Interviewer: The target is an addiction module antidote protein from Pseudomonadota: MALKITPFDAAEYFDDAESQAEFLADAFETGDATYIAHALGVIARARGMTAVAKNAGVTREALYKALSDKGDPRLSTLLGVTKALGLQLDVKPIGPGSLGA

The starting binder is a nanobody, numbered sequentially along the chain, as is the target: EVQLVESGGGVVQPGGSLRLSCAASGFTLSDYVMYWYRQAAGIERELIASIFKGSLTRYADSVKGRFTISRDNSENTMYLQMNSLRAEDTGLYYCVKGTLRLTDSEIVTELDHWGQGTLVTVSS

Predicted structure:
């Protein structure tokens, strides 16, 4: 019962800054490094992989590999990519009741 | 063996509400992006709602504000709450398991598994 894969470019689905930030926040909430890298890849594709790679100081190929399903980018790569995307990482404390439980 | 079993469809008057369920087995539902699709007669299947791994939700404009996708990870079950139903909401509703893949040149959504569907009829 396999259906033909519907043409769907996930990068177009997250093509404005607010939607991109929401998707990345979704990924960070999971704590899953692979999913976080994948979410950055989706956003970078939406913004242009070549341009993001140039601004992050890596080749387009290296960026794809770092952000792929099996990639585990260095912190410096993560920070370079988020900066190239015009995104700022923000850290908020977990509420005292949640930690005290 | 991956299985998706939809339930909760039925006949309802315009303005009414229904809640669809999708019980998943053979995989952990929260490890994947999950979708609701619908198909009216003579029309291609339409993506209407998505829920991402961190619980971000997205909706087609045609249902935004009226439908709510959710999941219960302890029950391995996804839901679609449908309010303010209209005649044009009539159709077969599918629960779909999806995987986002990044390749060198594109982002591809693989719709790996589909349920058999549950029929929603909104009669005037």
């Amino acid at each position: 019962m396999a259906l033909k894969i519907t043409p769907f470019d996930a990068a177009e689905y997250f093509d404005d800054a607010e939607s991109q930030a929401e998707f990345l926040a979704d990924a960070f909430e999971t704590g899953d490094a692979t999913y976080i890298a994948h979410a950055l890849g989706v956003i970078a594709r939406a913004r242009g992989m070549t341009a993001v790679a140039k601004n992050a100081g890596v080749t387009r190929e290296a960026l794809y590999k770092a952000l792929s399903d099996k990639g585990d980018p260095r912190l410096s790569t993560l920070l370079g990519v988020t900066k190239a995307l015009g995104l700022q990482l923000d850290v908020k404390p977990i509420g005292p009741g949640s930690l005290g439980a | 063996e991956v299985q998706l079993v939809e339930s909760g469809g039925g006949v309802v008057q315009p303005g009414g509400s229904l809640r669809l369920s999708c019980a998943a087995s053979g995989f952990t539902l929260s490890d994947y992006v999950m979708y609701w699709y619908r198909q009216a007669a003579g029309i291609e299947r339409e993506l209407i709602a998505s829920i991402f791994k961190g619980s971000l939700t997205r909706y087609a404009d045609s249902v935004k504000g009226r439908f709510t996708i959710s999941r219960d990870n302890s029950e391995n079950t996804m839901y679609l709450q449908m309010n303010s139903l209209r005649a044009e909401d009539t159709g077969l509703y599918y629960c779909v398991k999806g995987t986002l893949r990044l390749t060198d040149s594109e982002i591809v959504t693989e719709l790996d598994h589909w349920g058999q569907g549950t029929l929603v009829t909104v009669s005037s």

Where do they meet?

Designer: The binder's CDR2 loop lies against target Tyr13, Phe14 and Phe23 and the acidic Glu22, Asp26 and Asp32. CDR3 reaches the target helices around Gly41 and Tyr64, while the framework touches target Leu3. All structures and binding effects here are computed, not measured.

Interviewer: Binder Ser55 hydrogen-bonds through its backbone to target Asp26. Would Ser55Arg make a stronger or a weaker candidate?

Designer: Neither; it is predicted to be equivalent, so the template, our best design so far, stays. Arginine keeps the bond, presumably because it needs only the backbone.

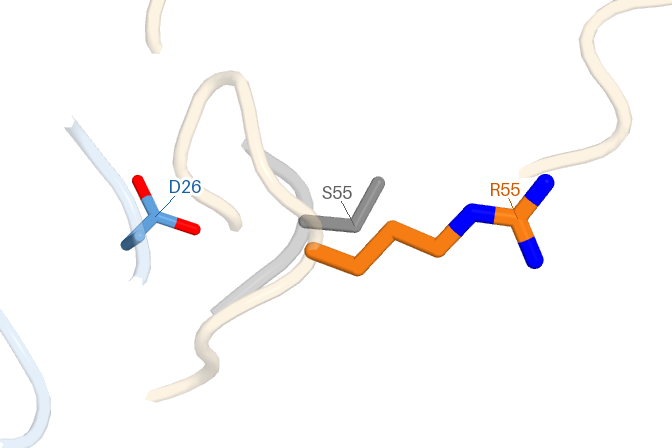
Ser55Arg beside target Asp26, with the old side chain gray, the new one orange and target residues blue. The close-ups each come from a single predicted structure, whose polar contacts are dashed; the description keeps to bonds found in a majority of the models.

Interviewer: Weaker or stronger: Ser55Tyr, at that same contact?

Designer: Weaker, by prediction. The binder cannot be placed reliably, so there are no contacts to explain why.

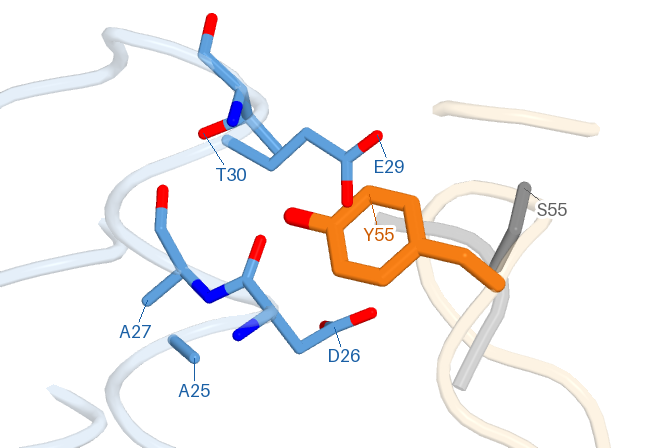
Ser55Tyr laid onto the template's pose, near target Asp26, Glu29 and Thr30.

Interviewer: Binder Arg58 rests against target Tyr13 and forms a salt bridge with Glu22. Does Arg58Tyr help, hurt or do neither?

Designer: It is computed to be neutral and is not kept. Tyrosine retains the Tyr13 contact without the salt bridge. New contacts elsewhere with target Phe8 may compensate.

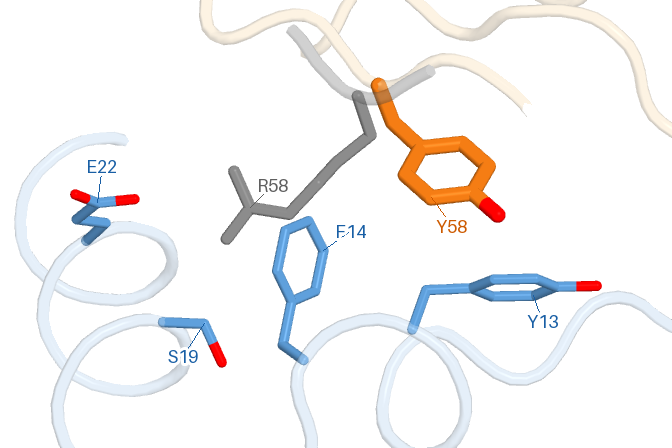
Arg58Tyr with target Tyr13, Phe14 and Glu22.

Interviewer: Binder Leu56 touches target Phe14, Glu22, Phe23 and Asp26. Would Leu56Asp be a stronger or a weaker candidate?

Designer: Far weaker, the prediction says, with no dependable pose. Aspartate probably removes hydrophobic packing while pushing a negative charge between two acids.

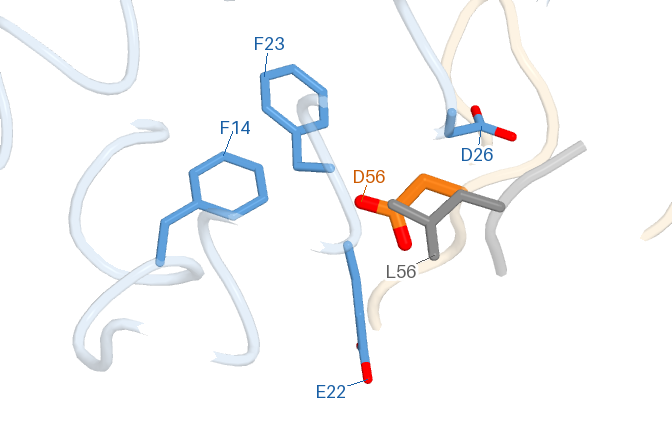
Leu56Asp among target Phe14, Glu22, Phe23 and Asp26.

Interviewer: Binder Lys53 makes a salt bridge with target Asp32 and lies against target Tyr35. Weaker or stronger with Lys53Arg?

Designer: Stronger, as modelled, and this becomes the template. Arginine keeps both contacts, reaches target Thr30 and bonds through its backbone to Asp26. Binder Ser55 also gains hydrogen bonds to target Glu29, so the wider network may explain the gain.

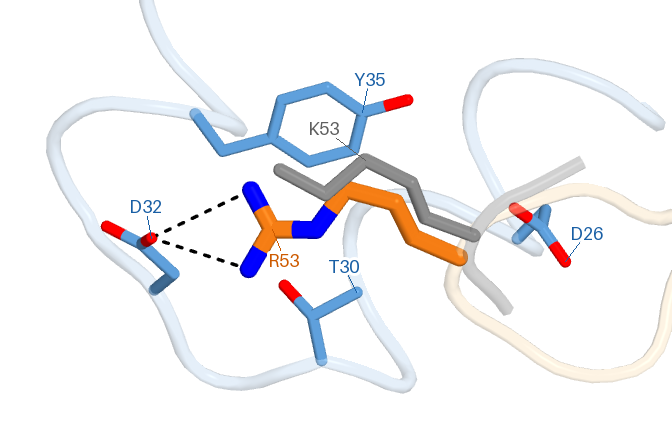
Lys53Arg with target Asp26, Thr30, Asp32 and Tyr35.

Interviewer: Binder Phe52 sits against target Phe23. Rate Phe52Arg: helps, hurts or neutral?

Designer: It hurts predicted binding badly. Arginine touches target Asp26 instead, the binder shifts, and its bonds to target Glu29 disappear. Despite the nearby acids, this spot seems to need a hydrophobic ring.

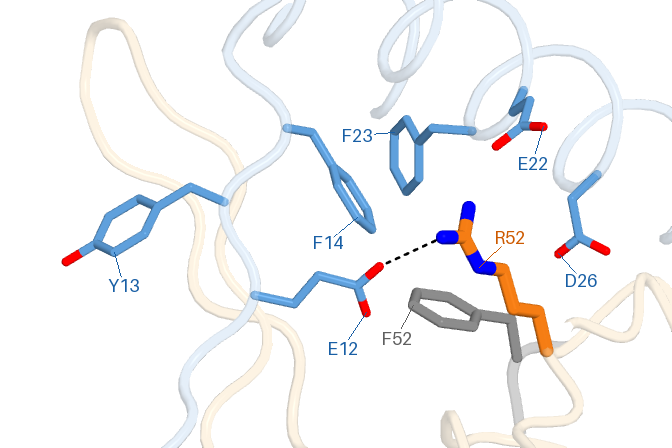
Phe52Arg near target Tyr13, Phe14, Phe23 and Asp26.

Interviewer: Back to binder Arg53, paired with target Asp32. Would Arg53Ile be stronger or weaker?

Designer: Much weaker, by computation. Isoleucine still touches target Thr30 and Tyr35, but the salt bridge and the Asp26 bond go, and the pose moves. Packing alone apparently cannot replace the charge.

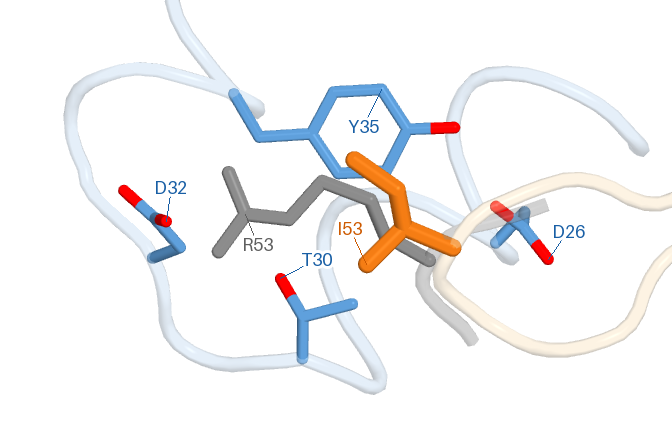
Arg53Ile with target Thr30, Asp32 and Tyr35.

Interviewer: The binder's own Tyr35, in CDR1, has no steady target contact. Weaker or stronger with Tyr35Pro?

Designer: Stronger in the prediction, so it joins Arg53 in the template. The binder resettles, with Pro35 and Val33 against target Phe8. Binder Tyr37 now touches target Ile5 and bonds to the Thr6 backbone. Removing the bulky ring may let the target's N-terminal stretch lie closer.

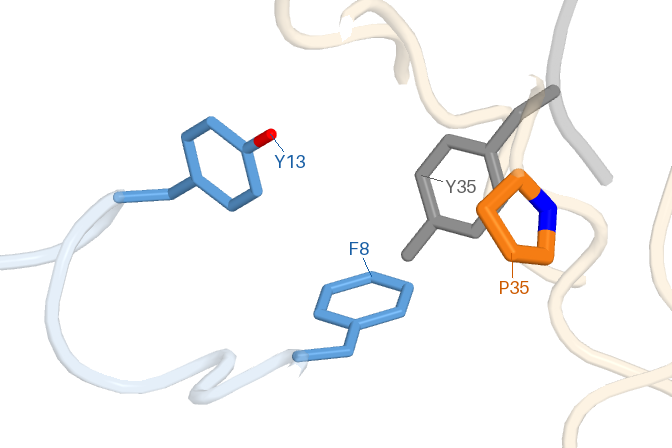
Binder Tyr35Pro beside target Phe8 and Tyr13.

Interviewer: Binder Leu111 also touches target Phe8. Is Leu111Asn helpful, harmful or neutral?

Designer: Harmful, as modelled. Asparagine makes no lasting contact, probably because a small polar amide covers an aromatic ring poorly.

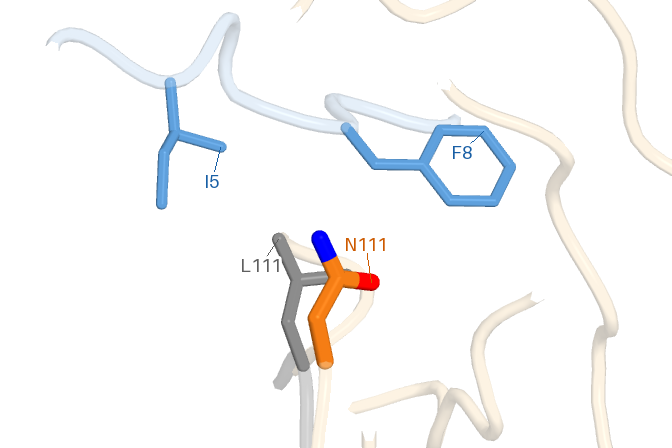
Leu111Asn near target Ile5 and Phe8.

Interviewer: Binder Arg53 now contacts target Thr30, Asp32 and Tyr35. Would reverting it, Arg53Lys, give a stronger or a weaker candidate?

Designer: Neither; predicted binding is about equal, and the template keeps arginine. Lysine gives up Thr30 but holds Tyr35 and the Asp32 salt bridge, which seems enough in this pose.

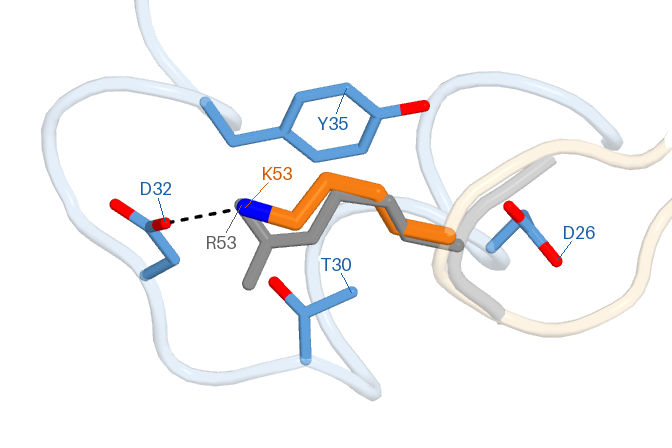
Arg53Lys with target Thr30, Asp32 and Tyr35.

Interviewer: Binder Ile107 touches target Val42 and Arg45, while binder Thr109 touches target Phe8 and bonds to its backbone. With that reversion included, is Arg53Lys/Ile107Phe/Thr109Ile weaker or stronger?

Designer: Neither, by prediction, so the template stands. Lys53 keeps its salt bridge, and Phe107 spreads across target His38, Gly41, Val42, Tyr64 and Leu67. Ile109 meets target Phe8 and Ala10, with a backbone bond to Phe8 replacing the side-chain one. Gains and losses may cancel.

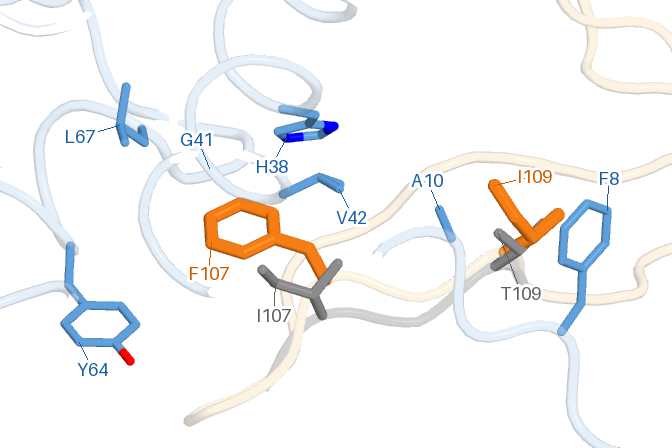
Ile107Phe/Thr109Ile with target Phe8, Ala10, His38, Tyr64 and Leu67.

Interviewer: Binder Leu102 lies against target His38, Tyr64, Leu67 and Ser68. Rate Arg53Lys/Leu102Asn/Ile107Phe: helps, hurts or neutral?

Designer: It helps predicted binding greatly, and all three enter the template. Asn102 hydrogen-bonds to target His38, Asp69 and the Thr34 backbone. Phe107 covers target His38, Gly41, Arg45, Met49, Tyr64 and Leu67, while Lys53 holds target Asp32. Plausibly the ring takes over leucine's hydrophobic patch while asparagine secures its polar rim, though no mutation can take the credit alone.

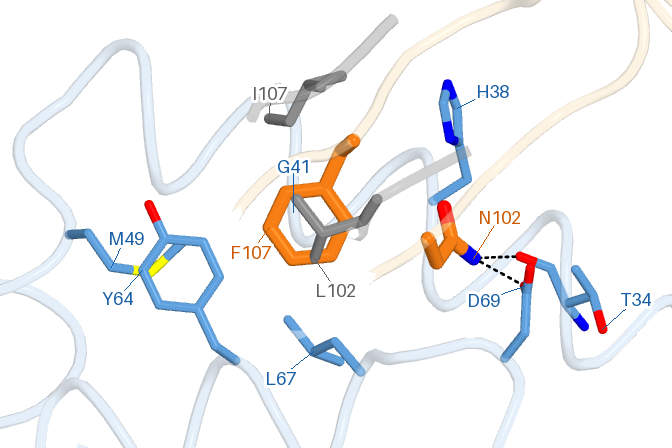
Leu102Asn/Ile107Phe with target Thr34, His38, Met49, Tyr64 and Asp69.

Interviewer: With binder Lys53 again on target Asp32 and Tyr35, would Lys53Arg now be stronger or weaker?

Designer: Weaker, the computation suggests. Arginine keeps those contacts and adds target Thr30, but binder Asn102 trades its side-chain bonds to target Thr34 and Asp69 for one to Leu67. The better cation here seems to depend on the rest of the interface.

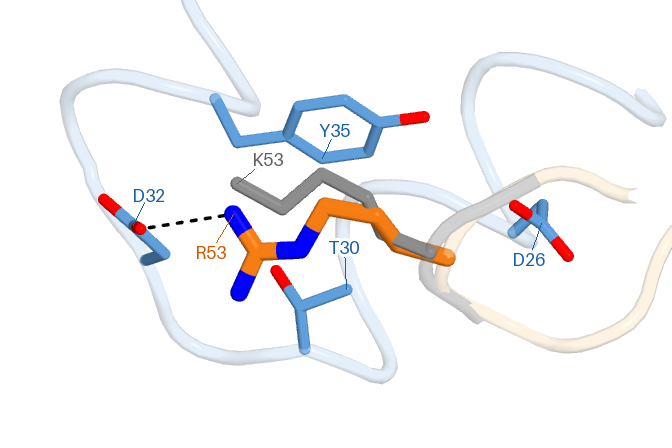
Lys53Arg beside target Thr30, Asp32 and Tyr35.

Interviewer: Binder Asn102 bonds to target Thr34, His38 and Asp69. Weaker or stronger with Asn102Tyr?

Designer: Far weaker, as predicted. Tyrosine leans on target Tyr64 and Ser68, retaining only a backbone bond to Asp69, and binder Phe107 loses target Met49. The compact amide's hydrogen bonds appear to matter.

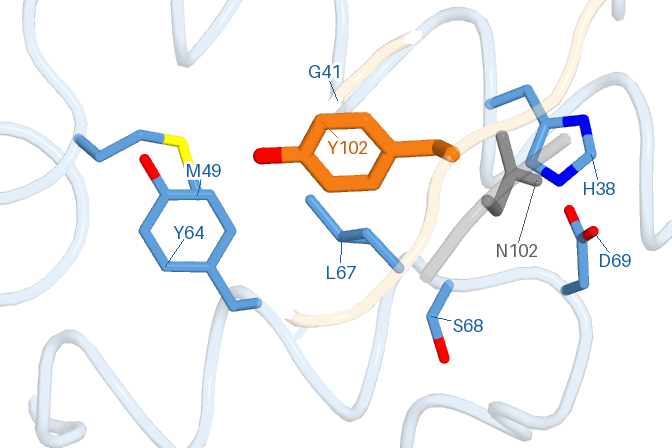
Asn102Tyr near target His38, Tyr64, Ser68 and Asp69.

Interviewer: Does Lys53Tyr, replacing the binder's partner for target Asp32, help, hurt or do neither?

Designer: It is expected to hurt. Tyrosine touches target Asp32 and Tyr35 but forms no salt bridge, again suggesting that positive charge counts.

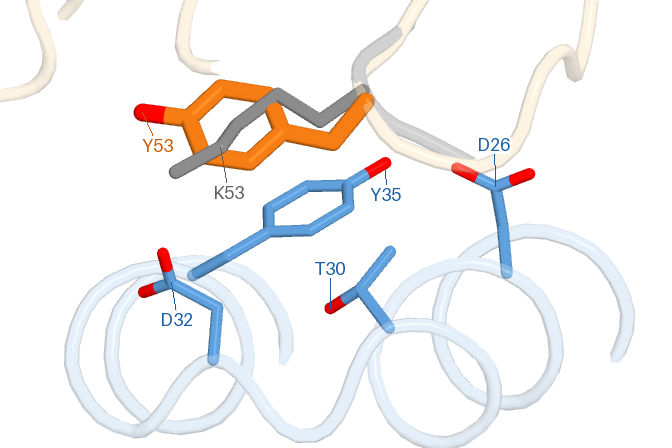
Lys53Tyr with target Asp32 and Tyr35.

Interviewer: Binder Leu100 touches target Tyr35 and His38, partners it shares with binder Lys53 and Phe107 respectively. Would Lys53Tyr/Leu100Ser/Phe107Ile be stronger or weaker?

Designer: Far weaker by prediction, and no trustworthy pose emerges. Losing charge and hydrophobic bulk together is a likely cause, but the blame cannot be divided.

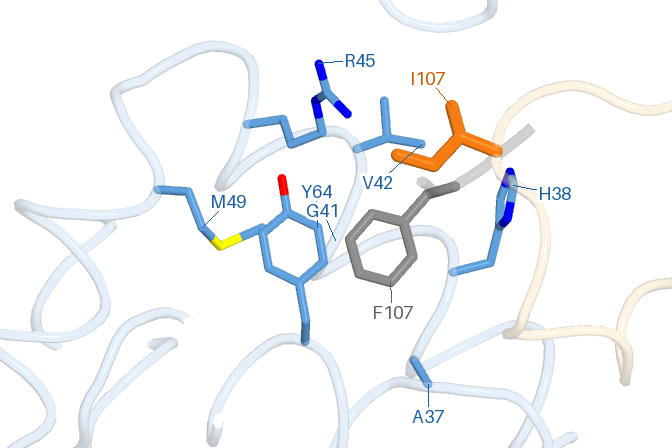
Phe107Ile laid onto the template's pose, near target His38, Gly41, Met49 and Tyr64.

Interviewer: Binder Asp104 only grazes target Tyr64, Lys65 and Ser68. Weaker or stronger with Asp104Thr?

Designer: Neither, as modelled, and aspartate stays. Threonine skims the same residues, so this side chain probably contributes little.

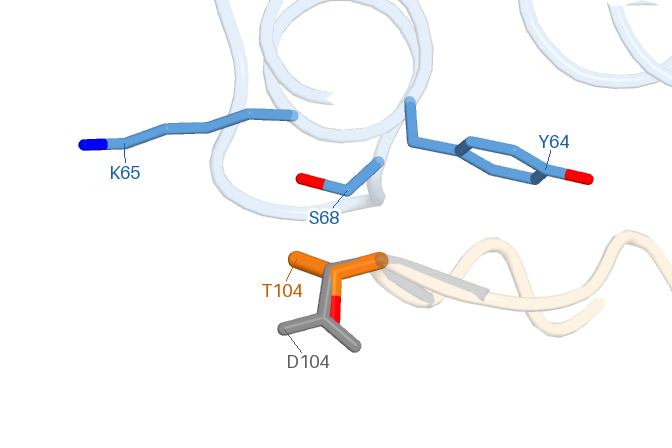
Asp104Thr near target Tyr64, Lys65 and Ser68.

Interviewer: Binder Leu56 now rests on target Phe14 and Asp26, with a backbone bond to the latter. How does Leu56Arg rate?

Designer: It hurts severely in the prediction. Arginine still touches Phe14 and gains salt bridges to target Glu22 and Asp26. But the backbone bond goes, and binder Ser50 and Phe52 lose target Tyr13. Since aspartate also fares badly, a snug hydrophobic fit seems worth more than either charge.

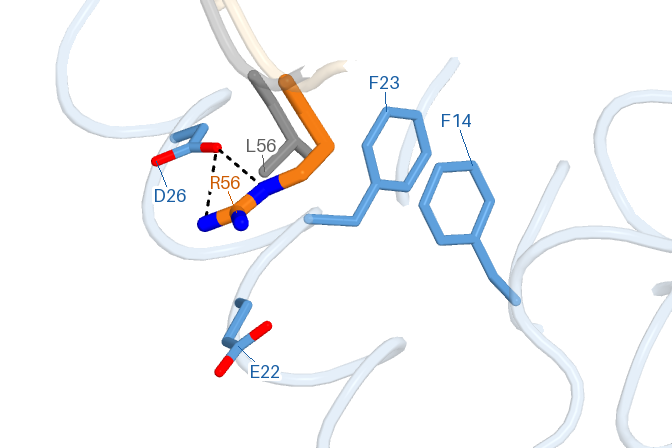
Leu56Arg among target Phe14, Glu22, Phe23 and Asp26.

Interviewer: Binder Gly54 bonds through its backbone to target Asp26. Would Gly54Asn be a stronger or a weaker candidate?

Designer: Much weaker, by computation. Asparagine touches target Thr30 and bonds to Glu29 and the Asp26 backbone, but binder positions 54 and 55 both lose their own backbone bonds to Asp26. Glycine probably permits the turn that makes those bonds.

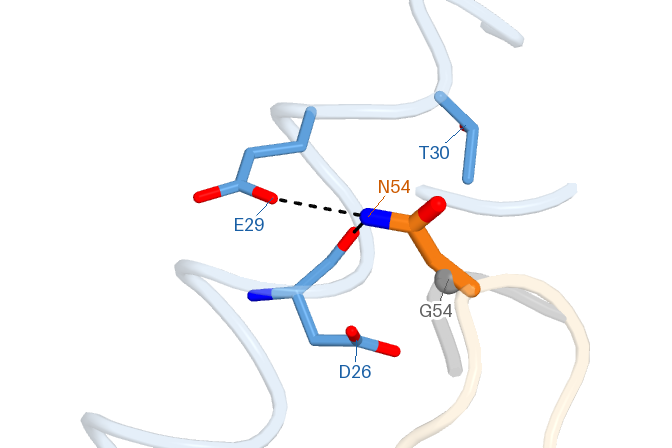
Gly54Asn with target Asp26, Glu29 and Thr30.

Interviewer: Which design comes out best overall?

Designer: The one carrying Tyr35Pro/Leu102Asn/Ile107Phe, with position 53 back at lysine. Its interface is confidently modelled, and its predicted binding is far better than the start's: EVQLVESGGGVVQPGGSLRLSCAASGFTLSDYVMPWYRQAAGIERELIASIFKGSLTRYADSVKGRFTISRDNSENTMYLQMNSLRAEDTGLYYCVKGTLRNTDSEFVTELDHWGQGTLVTVSS

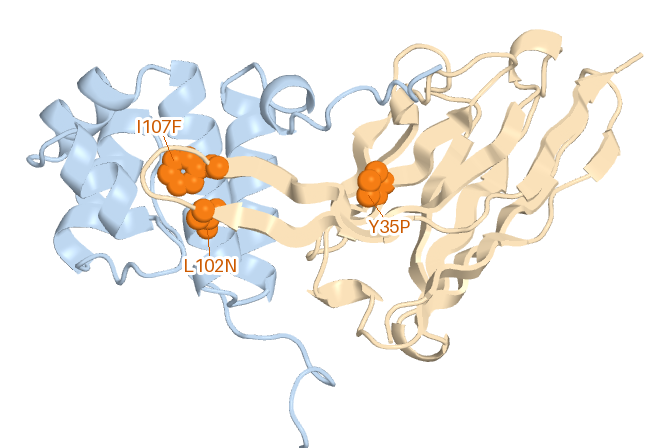
The final complex, target pale blue and binder pale orange, with the Tyr35Pro/Leu102Asn/Ile107Phe side chains as orange spheres.

Interviewer: So what does this target want from a binder?

Designer: The predictions favor three areas of contact. In CDR2, they favor a positive charge at 53 facing target Asp32, with lysine preferred in the final setting. Gly54 appears to preserve the backbone bonds to target Asp26, while Phe52 and Leu56 supply hydrophobic packing around target Phe14.

In CDR3, they favor a small hydrogen-bonding side chain, Asn102, by target His38 and Asp69, together with an aromatic Phe107 against target Met49, Tyr64 and Leu67. Along the target's N-terminal stretch, they favor compact Pro35 and hydrophobic Leu111 on target Phe8, with the framework holding the preceding residues.

Binder positions 58 and 104 tolerate the mutations tried, and 55 accepts arginine but not tyrosine. The predictions argue against charge at 52 or 56, losing the charge at 53, asparagine at 54 or 111, and a bulky ring at 102. Even on this acidic surface, extra salt bridges are not expected to repay lost packing and backbone bonds.